Engineer: The target is a bacterial mRNA interferase toxin of the RelE/StbE family, from a type II toxin-antitoxin system: MERYSLEFTKSVRKDLKKIGKRDASRILKAIDRLEANPCPASCKKLTDRELYRIRVGNYRVVYEIFDRRLVIMIVKVGDRRDVYR

The starting binder is a nanobody: QVQLVESGGGVVQTGDSLMLSCTVSGHTSGIKTMGWFRQTPRKQREFVAAITGIVDSTIYGNSVKGRFTVSRDNAKNMVYLRMNSLKPEDTAVYFCAVSTLFIMDDPSEELFNYWGQGTQVTVSS

Computed backbone of the complex, before any changes:
């Protein structure tokens, strides 16, 4: 099975630095697992495009899958109340 | 494959500072954590320090915390180890190592995928 590469938007890089170390570690470990399994059990498709969400505690990670390029782009990370804005 | 080349090792006196560098080349797109281990002939390899990408979170071994600083240059795929207040106990072969995982706690050598050949650091009394 081909492995996806991970890319992060500038806003996500910035937001991850503001999240406490323990939560950021949990979030990044969950993101690592997406390389081998882009839609794990907690995965939910959000729209008719290839946009998905996983849950990590009170946080949500929103990502887009580009099958042609074998890329997963992490586009938003935040508290569940704020991430869908 | 990935190649790692350490530099900056040598012989110094107790209390001196030294900076090690490691250049990471080859197929580097999946590398997320860069770090340093060390080994003496009579002991198992000891974790020294690591820095994980995206968040630049650092981990230090207890014996070096407060004295050593790990940093990286993402554009050049380099990792550095600044060693201050060196002691004879710091004498070892220092290995650069990298991982395809984000490692922010509980570092162990089995989590690191690629290793350099090592550079000797000797701290005289």
């Amino acid at each position: 099975m081909e492995r996806y590469s991970l890319e992060f938007t500038k806003s996500v890089r910035k937001d991850l630095k503001k999240i406490g170390k323990r939560d950021a570690s949990r979030i990044l470990k969950a993101i690592d697992r997406l390389e081998a399994n882009p839609c794990p059990a907690s995965c939910k498709k959000l729209t008719d495009r290839e946009l998905y969400r996983i849950r990590v505690g009170n946080y949500r990670v929103v990502y887009e899958i580009f099958d042609r390029r074998l890329v997963i782009m992490i586009v938003k990370v935040g508290d569940r109340r704020d991430v869908y804005r | 494959q990935v190649q790692l080349v350490e530099s900056g090792g040598g012989v110094v006196q107790t209390g001196d500072s030294l900076m090690l560098s490691c250049t990471v080349s080859g197929h580097t797109s999946g590398i997320k954590t860069m770090g340093w281990f060390r080994q003496t002939p009579r002991k198992q390899r000891e974790f020294v320090a690591a820095i994980t990408g995206i968040v630049d979170s650092t981990i230090y071994g207890n014996s070096v915390k407060g004295r050593f600083t790990v940093s990286r240059d993402n554009a050049k795929n380099m990792v550095y180890l600044r060693m201050n207040s060196l002691k004879p106990e710091d004498t070892a072969v220092y290995f650069c190592a990298v991982s395809t995982l984000f490692i922010m706690d509980d570092p162990s050598e089995e989590l690191f995928n690629y290793w350099g050949q090592g550079t000797q650091v000797t701290v005289s009394s």

Where do they meet?

Analyst: The nanobody's CDR loops lie against a mostly helical face of the target, running from R13 to E35, with F8 on a neighboring strand. Numbering is sequential along each chain, with no antibody scheme. Every structure and every change in binding here comes from computation, not experiment.

Engineer: The first mutant combines F102V and D105M in CDR3. What do the original residues do?

Analyst: F102 rests against the target's F8, L28 and D32, with a backbone hydrogen bond to D32, while D105 forms a salt bridge with target K29. The mutant is predicted to bind much more weakly, and it has no reliable placement. Losing either the ring or the charge could be responsible.

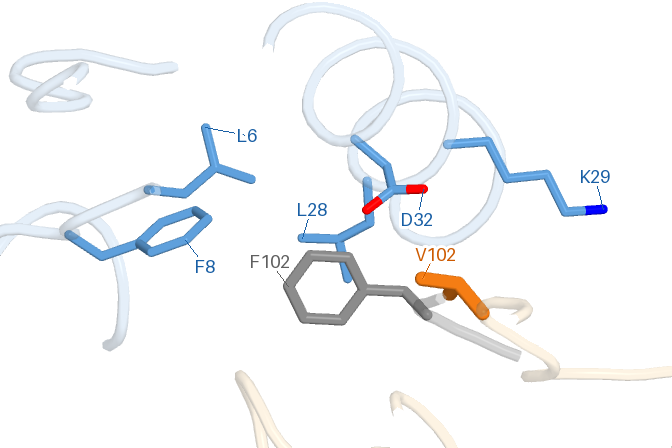
F102V near target F8, L28 and D32, with the old side chain gray, the new one orange and target residues blue. Each close-up shows one of several predicted models, with close polar atoms joined by dashes; a bond that most other predictions lack is treated as absent in the text.

Engineer: What about K32Y in CDR1?

Analyst: The binder's K32 makes salt bridges with the target's D32 and E35. Tyrosine is predicted to impair binding severely. No trustworthy pose emerges, plausibly because a neutral ring cannot pair with those acids.

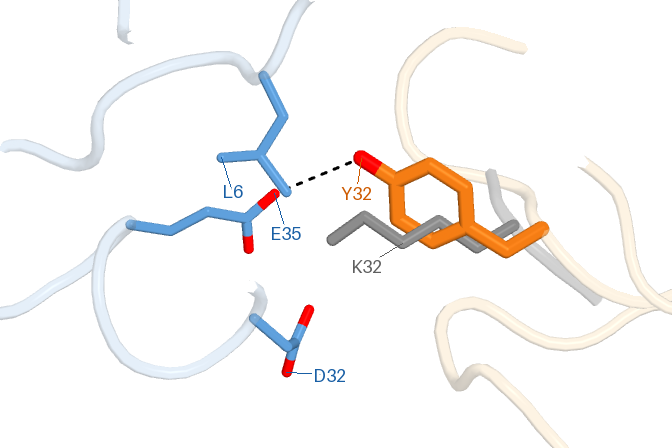
K32Y with target L6, D32 and E35.

Engineer: And L101N with F102I?

Analyst: Both original CDR3 residues touch target D32, and F102 also reaches F8 and L28. This mutant is predicted to bind far more weakly, with its position uncertain. Both replacements shrink the loop's nonpolar surface, a possible cause, but their effects cannot be separated.

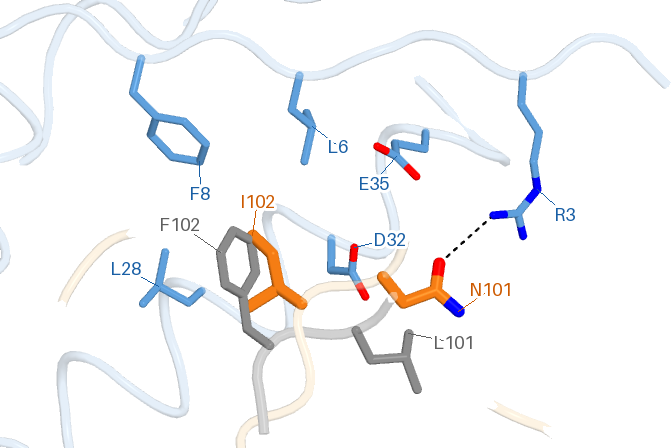
L101N and F102I near target F8, L28 and D32.

Engineer: How does K32M fare?

Analyst: It replaces the lysine that pairs with target D32 and E35, and is predicted to impair binding greatly. The complex cannot be placed with confidence. Methionine keeps much of lysine's length and flexibility, so the missing positive charge is the likely cause.

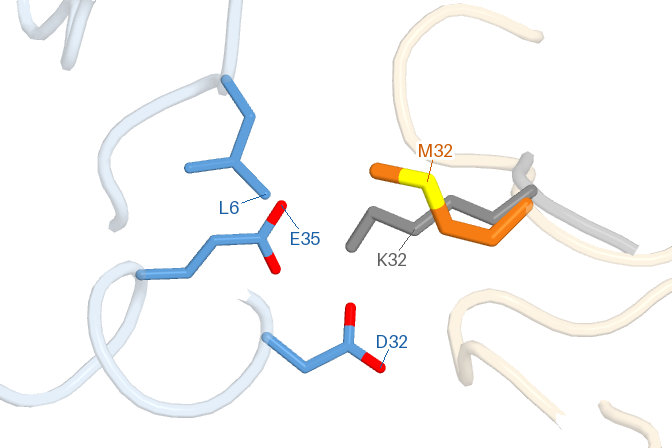
K32M laid onto the earlier design's pose, with target L6, D32 and E35.

Engineer: In CDR2, what happens with I54G and D56E?

Analyst: I54 lies against target F8 and R13, while D56 only grazes target K17. The mutant is predicted to bind much more weakly and lacks a dependable pose. Glycine removes a contacting side chain and loosens the backbone, which seems the larger disturbance, though D56E may contribute.

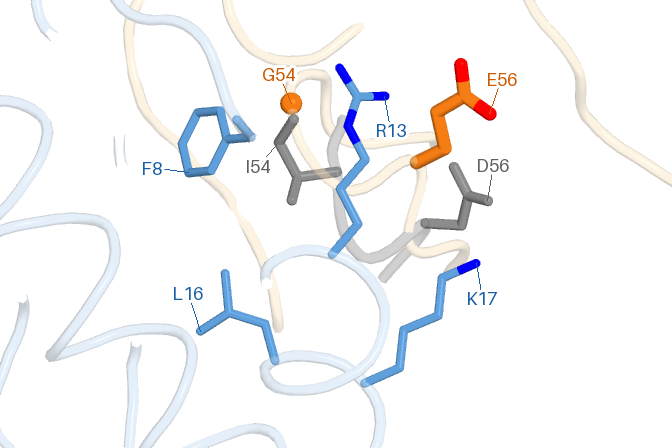
I54G and D56E with target F8, R13, L16 and K17.

Engineer: Take V55L together with L101R.

Analyst: V55 touches target L16 and L28, and L101 touches target D32. The pair is predicted to impair binding. L55 keeps L16 but trades L28 for K17, and R101 comes near the target's R3, a like charge. Binder I54 gains contact with L16 and a backbone hydrogen bond to R13, while binder M104 loses target A24. Repulsion or the shifted packing could explain the result.

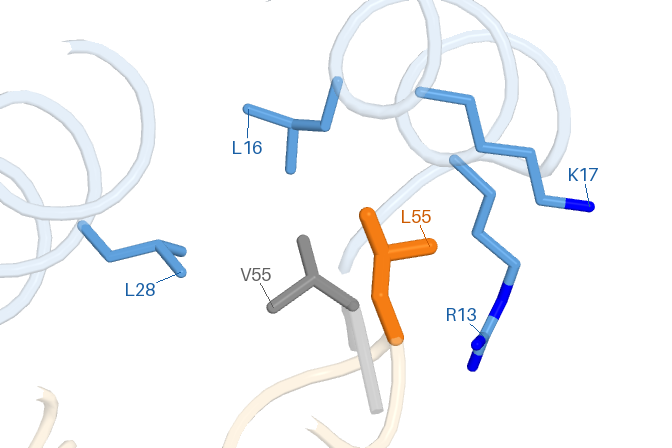
V55L with target R13, L16, K17 and L28.

Engineer: What does I54L do?

Analyst: Starting from an isoleucine that meets target F8 and R13, this mutant is predicted to bind more tightly, and it becomes the incumbent. L54 contacts F8 and L16 and makes a backbone hydrogen bond to R13, although binder V55 loses target L28. Moving the branch away from the backbone may let the side chain fit this nonpolar patch better.

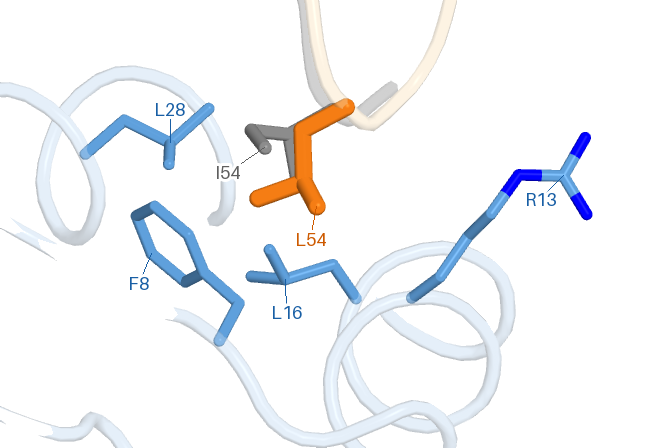
I54L with target F8, R13, L16 and L28.

Engineer: On that incumbent, what about G53L and D105L?

Analyst: G53 has no lasting target contact, and D105 holds the salt bridge to target K29. Together the replacements are predicted to improve binding, so both carry forward. L105 lies along target K21, R22 and S25, while L53 still makes no consistent contact. Binder V55 gains target K17, and L54 loses L16. Lysine and arginine have nonpolar stems, so packing there may repay the lost salt bridge, but L53 could also help by shaping its loop.

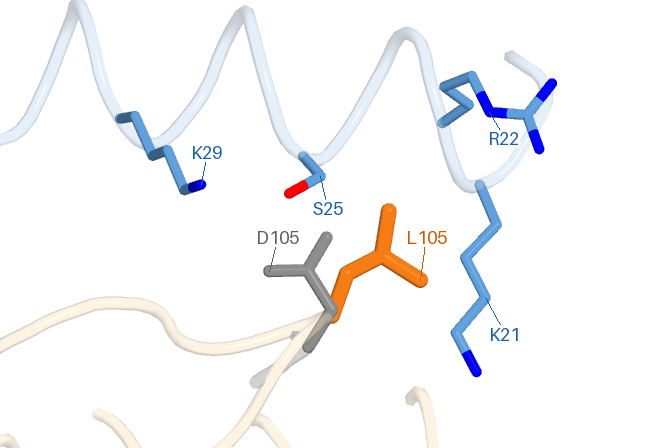
D105L with target K21, R22, S25 and K29.

Engineer: And E109D in CDR3?

Analyst: E109 does not engage the target consistently. The mutant is predicted to bind about as tightly as the incumbent, which stays. D109 makes no regular contact either, so shortening the side chain while keeping its charge probably matters little.

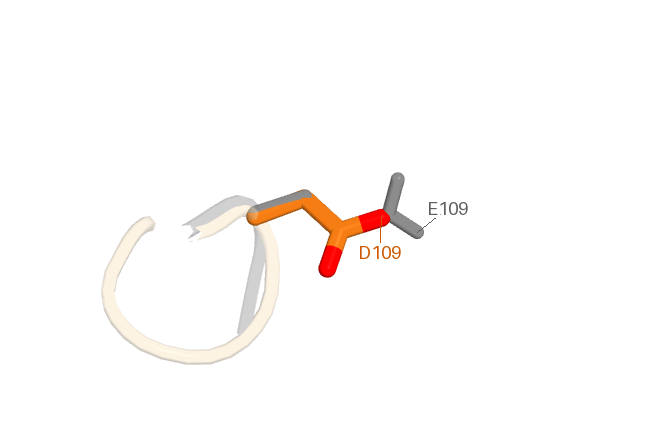
E109D, with no target residue close enough to draw.

Engineer: What about L101Y with F102K?

Analyst: L101 touches target D32, and F102 spans F8, L28 and D32. This combination is predicted to impair binding sharply, leaving no credible pose. Lysine may be poorly suited to the nonpolar F8 and L28, even with an acid nearby, and tyrosine could add crowding.

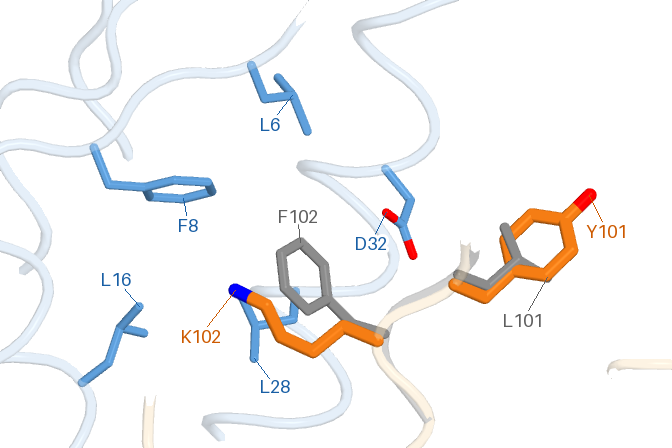
L101Y and F102K laid onto the earlier design's pose, near target F8, L28 and D32.

Engineer: Suppose K32A comes with L54Y.

Analyst: Binder K32 pairs with target D32 and E35, and L54 sits against target F8 and R13. The mutant is predicted to bind far more weakly, in a different pose. A32 merely brushes R13. Y54 contacts target L16, K17 and K21 and hydrogen-bonds to the backbone of L16, K17 and I19. These new contacts evidently do not make up for what is lost. The missing charge fits the other K32 results, though the bulky tyrosine may share responsibility.

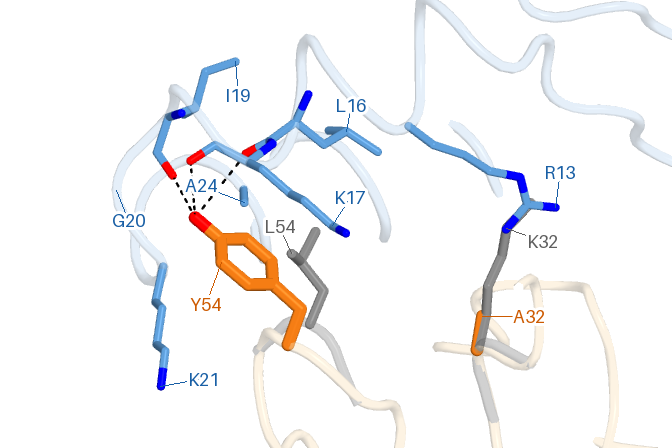
K32A and L54Y near target R13, L16, K17, I19 and K21, with the old binder laid onto the new pose.

Engineer: What if L54I restores the original residue?

Analyst: The incumbent's leucine touches target F8 and R13. With isoleucine, the binder is predicted to bind more weakly, so leucine stays. I54 touches the same residues, and binder V55 regains target L28 while L101 loses D32. The contacts do not clearly explain the difference, but leucine is favored in both backgrounds, which suggests that shape matters.

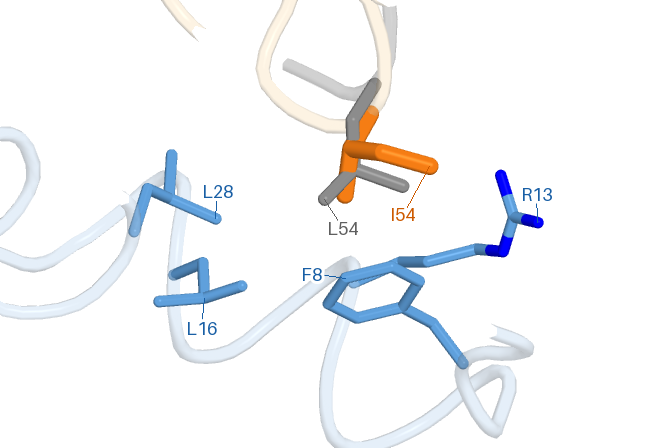
L54I with target F8, R13, L16 and L28.

Engineer: How about L101R by itself?

Analyst: L101 rests against target D32. Arginine is predicted to leave binding essentially unchanged, and the incumbent stands. R101 only skims D32 and forms no salt bridge, so a nearby opposite charge is no guarantee of a gain. This also points toward V55L in the earlier pairing, although the background has since changed.

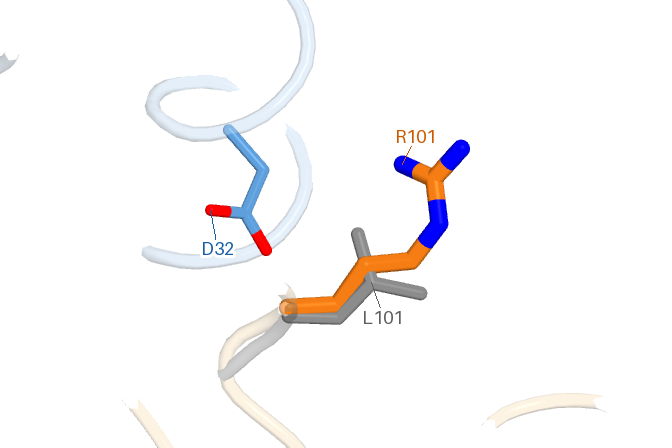
L101R with target D32.

Engineer: Consider T52V and V55I in CDR2.

Analyst: T52 has no persistent target contact, and V55 now touches target K17. The pair is predicted to improve binding and gives a new incumbent. I55 still meets K17, and V52 remains without a regular partner, so the contacts leave the gain unexplained. Isoleucine might cover more of the lysine's stem, or valine might steady the loop.

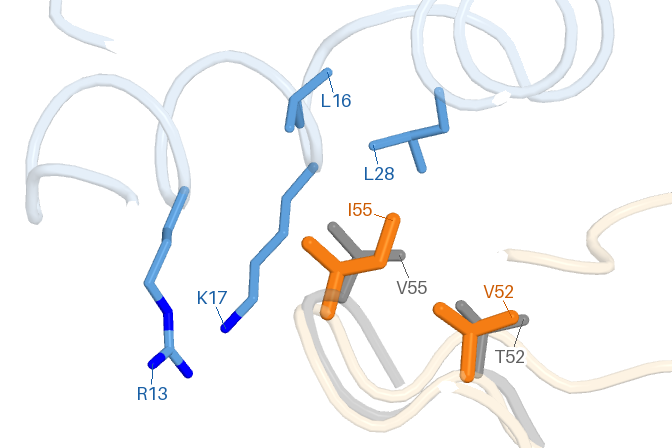
T52V and V55I with target R13, L16, K17 and L28.

Engineer: What does F102L do?

Analyst: It replaces the ring that lies against target F8, L28 and D32. The mutant is predicted to bind much more weakly, with no reliable pose. This replacement comes alone and stays nonpolar, so hydrophobicity seems insufficient. The site probably needs phenylalanine's size and flat aromatic face.

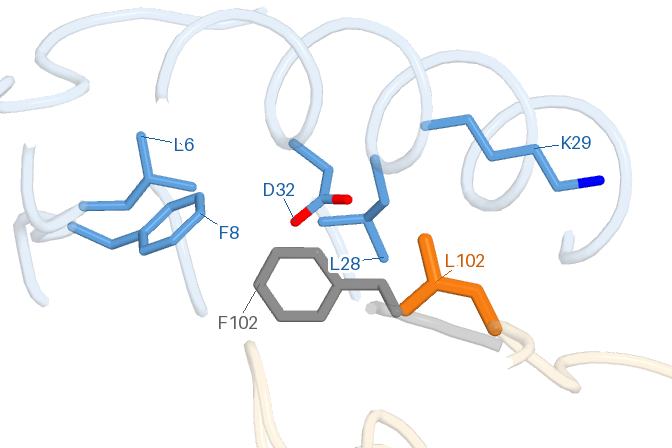
F102L near target F8, L28 and D32.

Engineer: And I55L with F102E?

Analyst: I55 contacts target K17, and F102 contacts F8, L28 and D32. Together the replacements are predicted to impair binding heavily, and the placement is again uncertain. Glutamate would put a negative charge beside D32 and the nonpolar patch, a likely problem, although I55L may add to it.

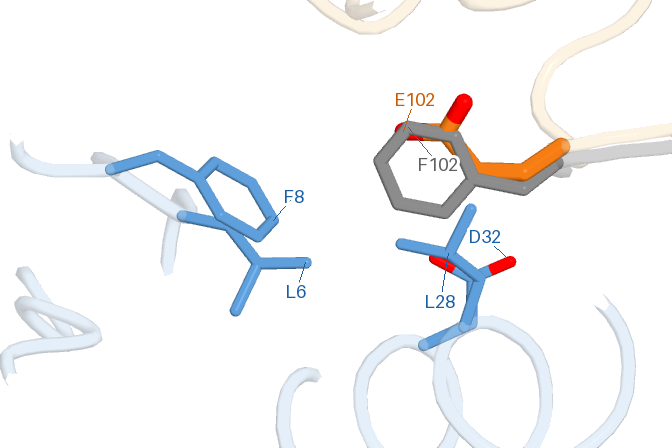
F102E with target L6, F8, L28 and D32.

Engineer: Which design is best overall?

Analyst: The incumbent carrying T52V, G53L, I54L, V55I and D105L: QVQLVESGGGVVQTGDSLMLSCTVSGHTSGIKTMGWFRQTPRKQREFVAAIVLLIDSTIYGNSVKGRFTVSRDNAKNMVYLRMNSLKPEDTAVYFCAVSTLFIMLDPSEELFNYWGQGTQVTVSS

It is predicted to bind much more tightly than the starting nanobody, and its interface is modelled with confidence.

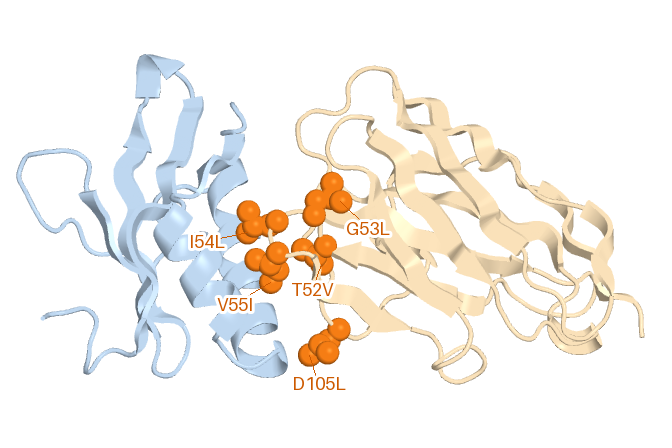
The whole final complex, with the target pale blue, the binder pale orange and side chains that differ from the start as orange spheres.

Engineer: What does this target want from a binder?

Analyst: The predictions favor keeping two anchors: a positive K32 facing the target's D32 and E35, and an aromatic F102 against its F8, L28 and D32. In CDR2 they favor leucine at 54, beside target F8 and R13 and with a backbone hydrogen bond to R13. Binder T58 keeps a backbone hydrogen bond to target K21, though no mutant tests it.

Around these, the favored design uses nonpolar side chains, even against basic residues. I55 meets target K17, M104 meets K21, A24, S25 and L28, and L105 meets K21, R22 and S25. I55 and L105 arrive alongside V52 and L53, so their individual worth is unresolved. Position 101 tolerates leucine or arginine, and 109 accepts either acid.

The predictions argue against neutral residues at binder position 32 and against aliphatic or charged residues at 102. They also suggest caution with glycine or tyrosine at 54 and leucine at 55, each seen only in paired replacements.